Q: What surface does the binder cover? The target is a DUF1059 domain-containing protein from Ignavibacteria: MMNYQLKCKDLGFDSCDFISTGNSDNELKRKFYFHTMISHEKELKQMAEEKKIELHNLVKRILDNQN
The starting nanobody is: DVQLVESGGGSVQAGGSLRLSCAASGRTVRNYVFAWFRQAPGKEREFVVAIEWSTRSTSYADSVKGRFTISVDNAKDTVYLQMNSLKPEDTAVYYCAAVPPREGFRPEFEYWGLGTQVTVSS

Predicted structure:
């Protein structure tokens, strides 16, 4: 089994080196969304709602492919 | 619902220390994200530090790293901010904020306290 990983760069945050890891999908997602909420606040507040939904769906696909 | 009450603010000389408390009531918040923000007169509110309670993940603003520490107390449903090596530029009203965990890219905090004043004299 591969580590569960979720990289900021995979979501288009190209200058961010953050990688979330965890022992479960829930732990990994909590860490990832926490990081983006704090570290990417300005980008997220300026981002179109449709893009946020697209990125959330991308997170789901990335994690599903790692299972 | 959730109410947040800050305490522990006051006046201190530069180089001193203060500990702020944020007491949560209304329901258990042990899986919420908590943050401290601050606002000085005439400035926008700025981020200080946050903690994701269940994972203990933290994020600090660069201006406070190494001087401020966030922590939580499960028994008291309370979040603390230990502020050491205080500087006059730390003078502000400090606000506690919280949000239940959410999936998705929503950066907004849902619950806010009324704030506690911190004044650091040179």
């Amino acid at each position: 089994m591969m580590n569960y990983q979720l990289k900021c760069k995979d979501l288009g945050f190209d200058s961010c080196d953050f990688i979330s890891t965890g022992n479960s999908d829930n732990e990994l997602k909590r860490k990832f969304y926490f990081h983006t909420m704090i570290s990417h606040e300005k980008e997220l507040k300026q981002m179109a709602e449709e893009k946020k939904i697209e990125l959330h769906n991308l997170v789901k696909r990335i994690l599903d492919n790692q299972n | 619902d959730v109410q947040l009450v800050e305490s522990g603010g006051g006046s201190v000389q530069a180089g001193g220390s203060l500990r702020l408390s944020c007491a949560a009531s209304g329901r258990t918040v042990r899986n919420y994200v908590f943050a401290w923000f601050r606002q000085a007169p005439g400035k926008e509110r700025e981020f200080v530090v946050a903690i994701e309670w269940s994972t203990r993940s933290t994020s600090y603003a660069d201006s406070v790293k190494g001087r401020f520490t966030i922590s939580v107390d499960n028994a008291k449903d309370t979040v603390y901010l230990q502020m050491n090596s205080l500087k006059p530029e730390d003078t502000a009203v400090y606000y506690c904020a919280a949000v239940p965990p959410r999936e998705g890219f929503r950066p907004e905090f849902e619950y806010w306290g009324l704030g506690t004043q911190v004044t650091v004299s040179s």

A: A mostly helical face, where target Y33, F34, M37 and I38 lie among charged residues. The binder's CDR2 sits over target F34, while CDR3 reaches between helices. Numbering is sequential along each chain, with no antibody scheme. All structures and binding effects here are computed and would need testing by experiment.

Q: Are G104N and R106W, in CDR3, predicted to harm or help the complex?

A: Harm it, greatly. G104 grazes target Y33 and H56, and R106 forms a salt bridge with target E49 near the like-charged K52. The variant has no reliable placement, and neither mutation can be blamed alone.

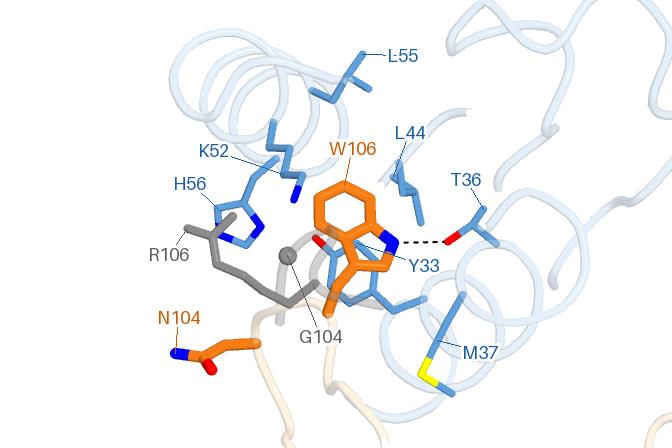
R106W and G104N near target Y33, K52 and H56, with old side chains gray, new ones orange and target residues blue. These views use one predicted model apiece and draw its polar contacts as dashes; a bond that most other predictions lack is treated as absent in the text.

Q: Is the R106M, F109I variant a stronger or weaker predicted binder?

A: Much weaker. Methionine cannot keep the salt bridge, and isoleucine replaces a CDR3 ring lying against target M37 and I38. No convincing complex emerges to separate the two effects.

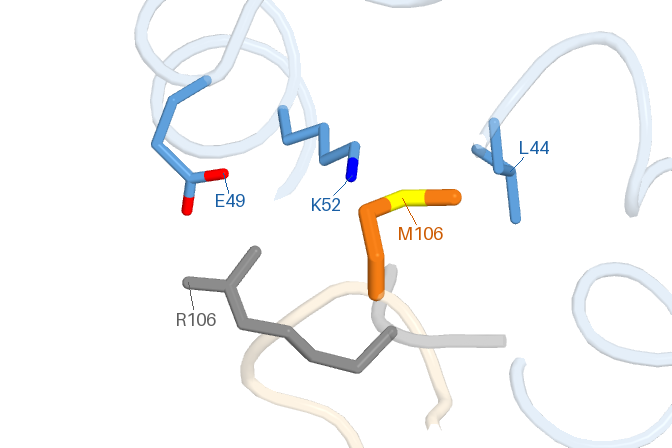
R106M overlaid on the earlier pose, near target L44, E49 and K52.

Q: With G104S and F109L, does the modelled binder hold on as well?

A: No, far less well, and its position is uncertain. Serine may restrict the loop, or leucine may cover target M37 and I38 less well than a ring.

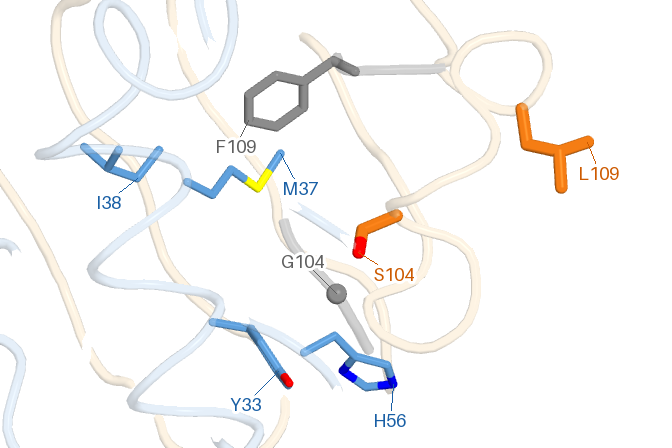
G104S and F109L overlaid on the earlier pose, near target Y33, M37, I38 and H56.

Q: What is the predicted effect of S57R with G104Y?

A: Very harmful, with no dependable binding geometry. S57, in CDR2, touches target F34. Arginine could bring positive charge near target K31, while tyrosine could crowd CDR3.

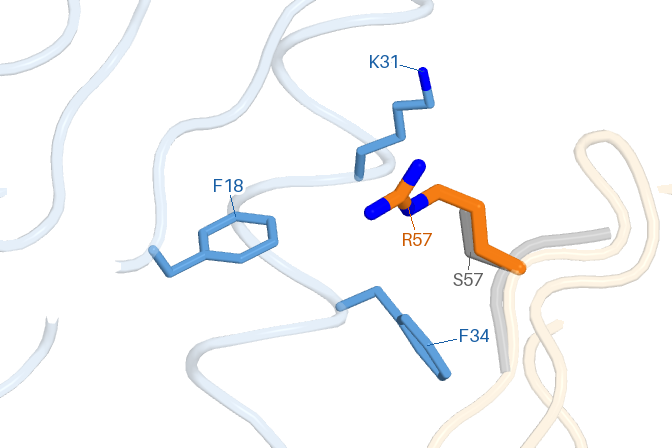
S57R overlaid on the earlier pose, near target F18, K31 and F34.

Q: Is R106G alone computed to bind more strongly or weakly?

A: Far more weakly, with no trustworthy pose. Glycine removes both the bridge to target E49 and the charge near target K52. It may also leave the loop too flexible.

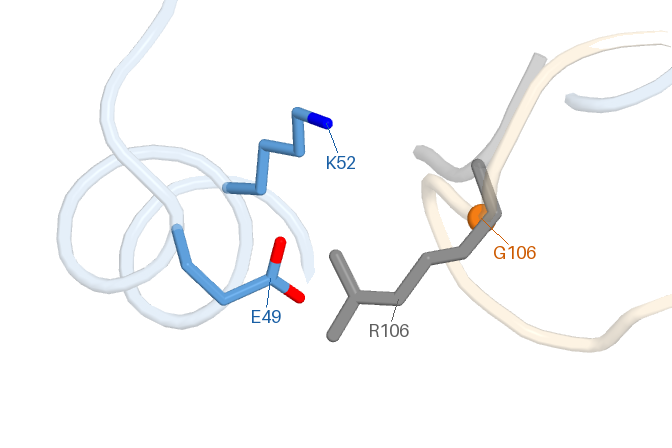
R106G beside target E49 and K52.

Q: Is S57D expected to hold on as well?

A: Yes, about as well. Aspartate touches target F34 as serine does, and its charge brings no apparent benefit. The starting design remains the current lead.

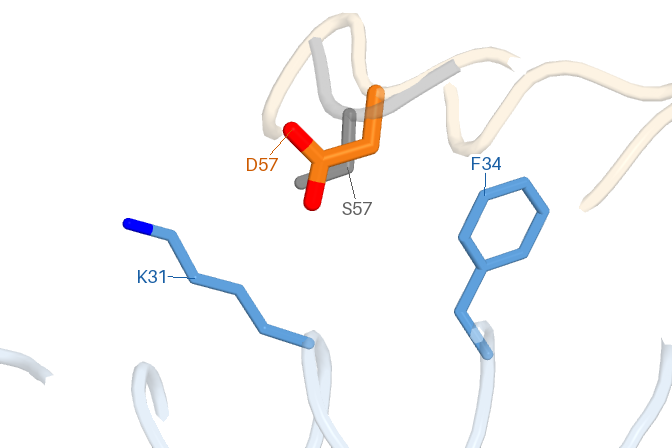
S57D beside target K31 and F34.

Q: Do N31W and V33H, in CDR1, harm or help in the prediction?

A: They harm. N31 brushes target R30, but tryptophan finds no lasting partner. Histidine keeps valine's contact with target F34. The binder's R45 gains a salt bridge to target E41, though near target K45, while CDR2 loses contacts, including S54's hydrogen bond to target R30. The larger side chains may unsettle that loop.

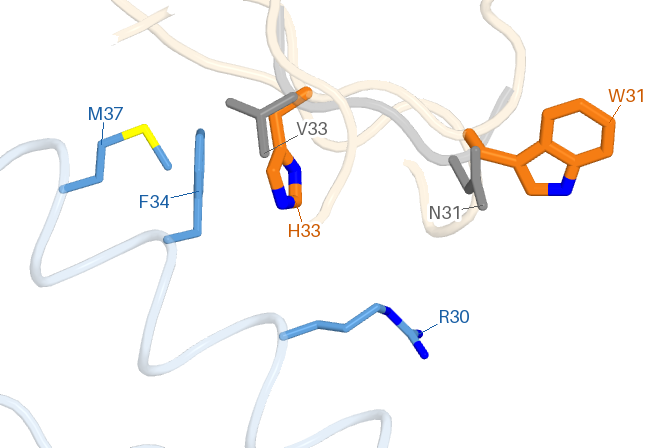
V33H and N31W near target R30, F34 and M37.

Q: Is R106H a stronger or weaker binder in the model?

A: Stronger, and it becomes the current lead. Histidine gives up the bridge to target E49, escapes the like charge of target K52 and only skims target M37. The binder's E103 also loses contact with target Y33. Relieved repulsion cannot be the whole explanation, since glycine removes that charge too. Histidine may better support the loop's shape.

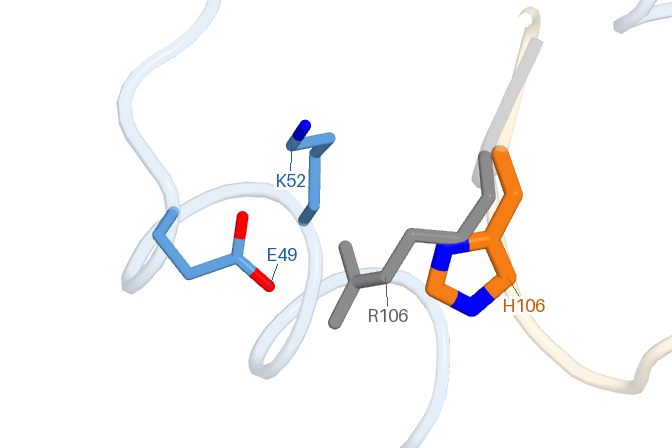
R106H beside target E49 and K52.

Q: Does the predicted hold survive E103Y with F105S?

A: No, it is far poorer, without a credible pose. In CDR3, E103 pairs with target K29, and F105 fills a largely hydrophobic pocket lined by target F32, Y33, T36, L44, L55 and V59. Tyrosine lacks the charge, and serine lacks the bulk.

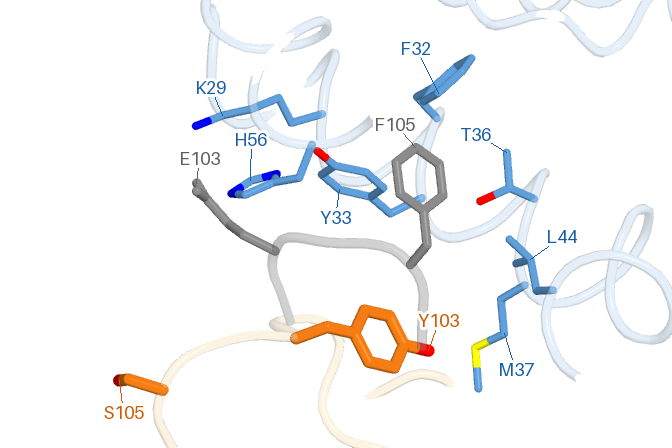
F105S and E103Y overlaid on the earlier pose, near target K29, F32, Y33 and L44.

Q: Are E52D and S57I, in CDR2, predicted to be harmful or helpful?

A: Helpful, and both carry forward. In the current lead, E52 simply rests against target R30 and F34. The shorter aspartate makes a salt bridge with R30 and still touches F34, while isoleucine extends from F34 to target K31. Target R30 trades a hydrogen bond with the binder's S54 for one with its N31 backbone, and the binder's T55 leaves target K31. Better charge pairing and nonpolar coverage could each contribute.

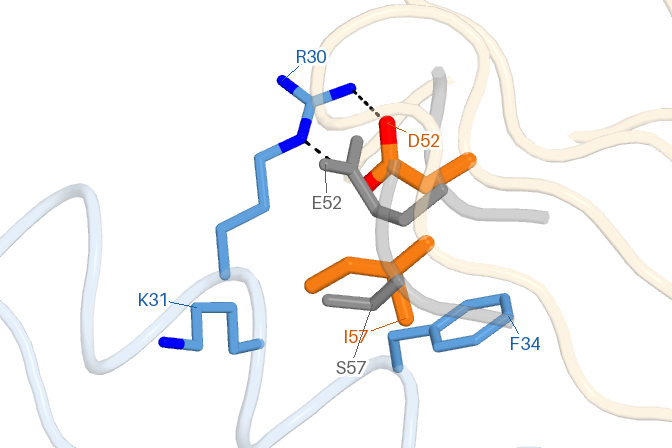
E52D and S57I near target R30, K31 and F34.

Q: Does F105W strengthen or weaken predicted binding?

A: It weakens it sharply, leaving no reliable arrangement. Phenylalanine sits in the pocket, here also reaching target L11. Tryptophan is aromatic too, but probably too large or wrongly shaped.

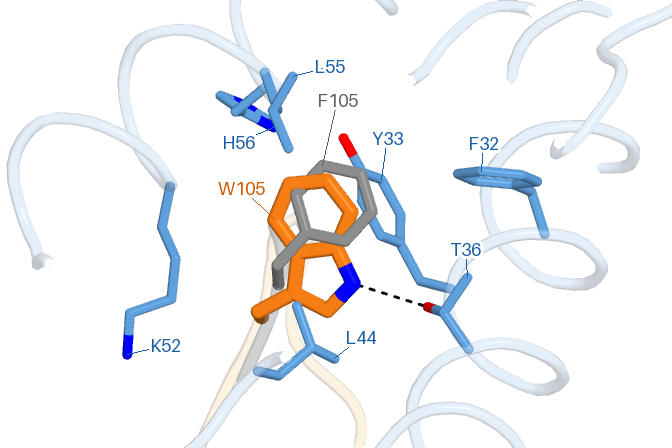
F105W among target F32, Y33, L44, L55 and H56.

Q: With I51N and G104Q, is the computed grip as good?

A: No, it is much worse. CDR2 position 51 only grazes target F34 either way, and glutamine settles against target H56. Despite some new contacts, the binder's N31, D52 and P101 all lose their interactions with target R30, which may explain the drop.

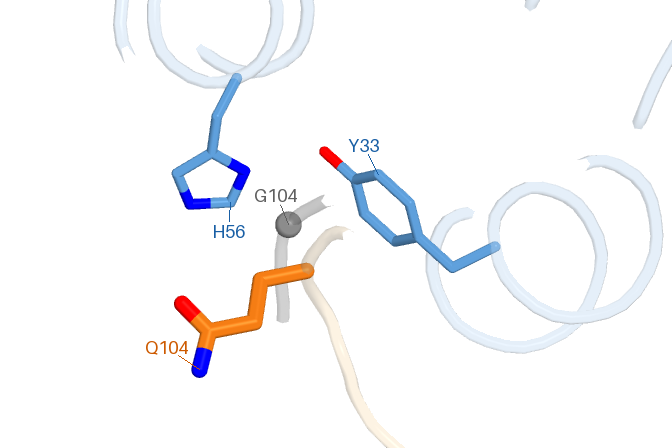
G104Q beside target Y33 and H56.

Q: Do S54Y and F105Q harm or help the modelled complex?

A: They harm it severely. Tyrosine makes fuller contact with target R30 than serine, but polar glutamine leaves the pocket, just brushing target E49 and H56. The binder shifts, and E103 loses its bridge to target K29. The vacated pocket is a plausible cause, though not isolated here.

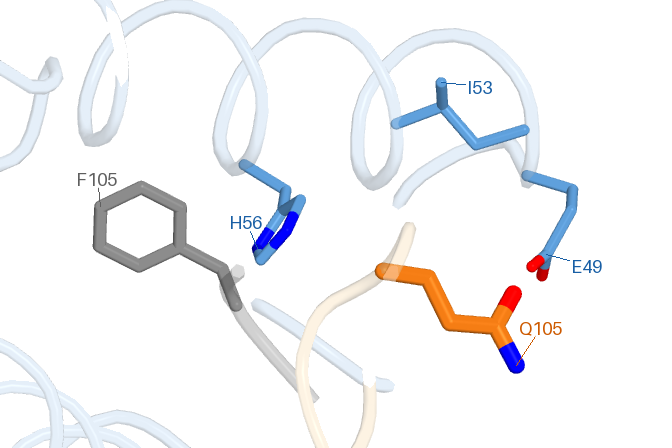
F105Q near target E49, I53 and H56, with the old binder overlaid on the new pose.

Q: Is the I57F, H106F variant expected to be stronger or weaker?

A: Much weaker. F57 keeps target F34 but loses target K31. Unlike histidine, F106 reaches pocket residues, including target F32, Y33 and L55, while the binder's F105 loses target L11 and its E103 loses target H56. The neighboring rings may compete for one site.

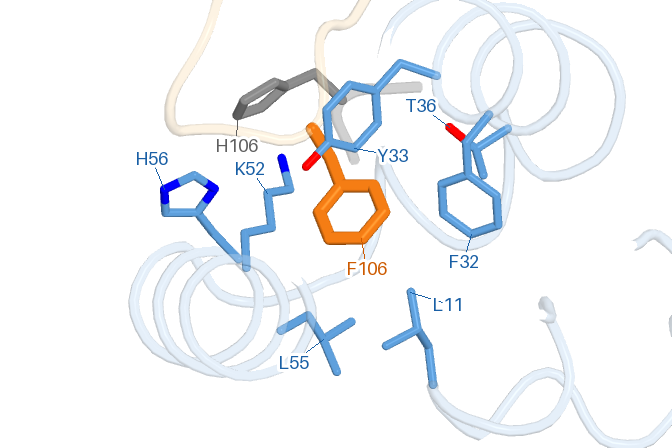
H106F near target L11, F32, Y33 and L55, with the old binder overlaid on the new pose.

Q: With S59Y and P107V, does the binder hold on as well in the prediction?

A: Yes, and even better, so both join the current lead. In CDR2, S59 touches only target F34, whereas tyrosine also reaches target I38 and hydrogen-bonds to target H35. In CDR3, valine keeps proline's contacts with target E41, L44 and K45, and the binder's E103 regains target Y33. Tyrosine's reach is an appealing explanation, but valine may contribute.

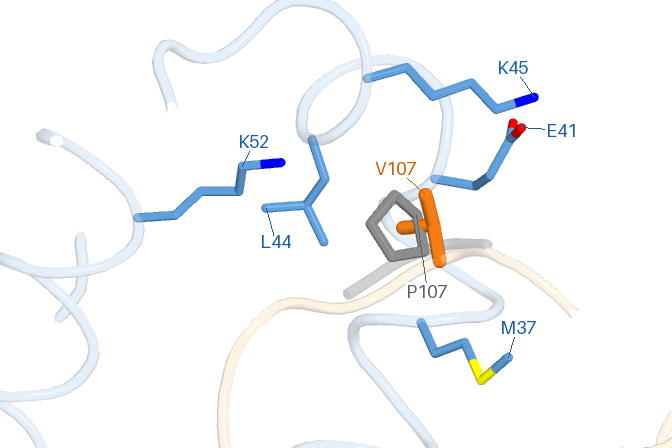
P107V near target E41, L44 and K45.

Q: Are F105S and E108Q predicted to harm or help?

A: Harm, greatly, and no pose is convincing. E108, in CDR3, has only glancing contact with target M37 and K45, so losing the pocket's ring seems the likelier cause.

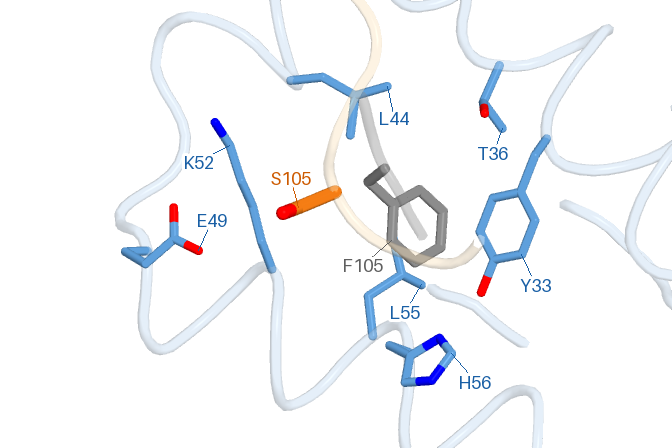
F105S near target Y33, L44, L55 and H56.

Q: Which design comes out best?

A: The one carrying E52D, S57I, S59Y, R106H and P107V, predicted to bind far better than the start, with a confidently modelled interface: DVQLVESGGGSVQAGGSLRLSCAASGRTVRNYVFAWFRQAPGKEREFVVAIDWSTRITYYADSVKGRFTISVDNAKDTVYLQMNSLKPEDTAVYYCAAVPPREGFHVEFEYWGLGTQVTVSS

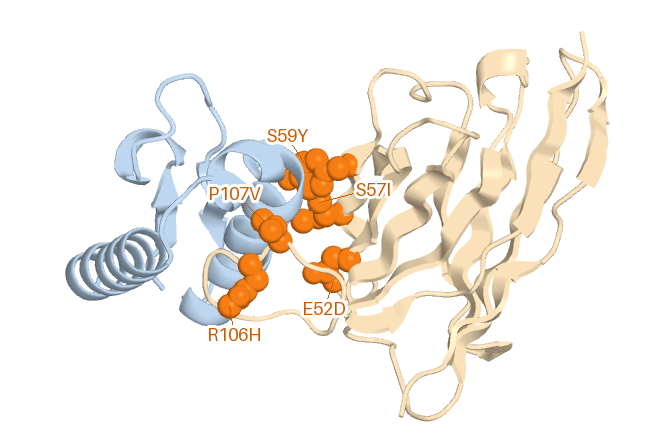
The final complex, with the target pale blue, the binder pale orange and the changed side chains as orange spheres.

Q: What does this target want from a binder?

A: The predictions favor phenylalanine at binder position 105, filling the pocket between helices, and acidic residues at 52 and 103, facing target R30 and K29. They favor nonpolar coverage of target F34 and I38, with isoleucine at 57 and a tyrosine at 59 that also hydrogen-bonds to target H35. In CDR3, histidine does best of the residues tried at 106, valine suits 107, and F109 covers target M37.

They argue against tryptophan or polar residues at 105, glycine or large hydrophobic residues at 106, and disturbing the contacts around target R30. Keeping G104 and F109 also looks prudent, although their replacements all come paired with other mutations.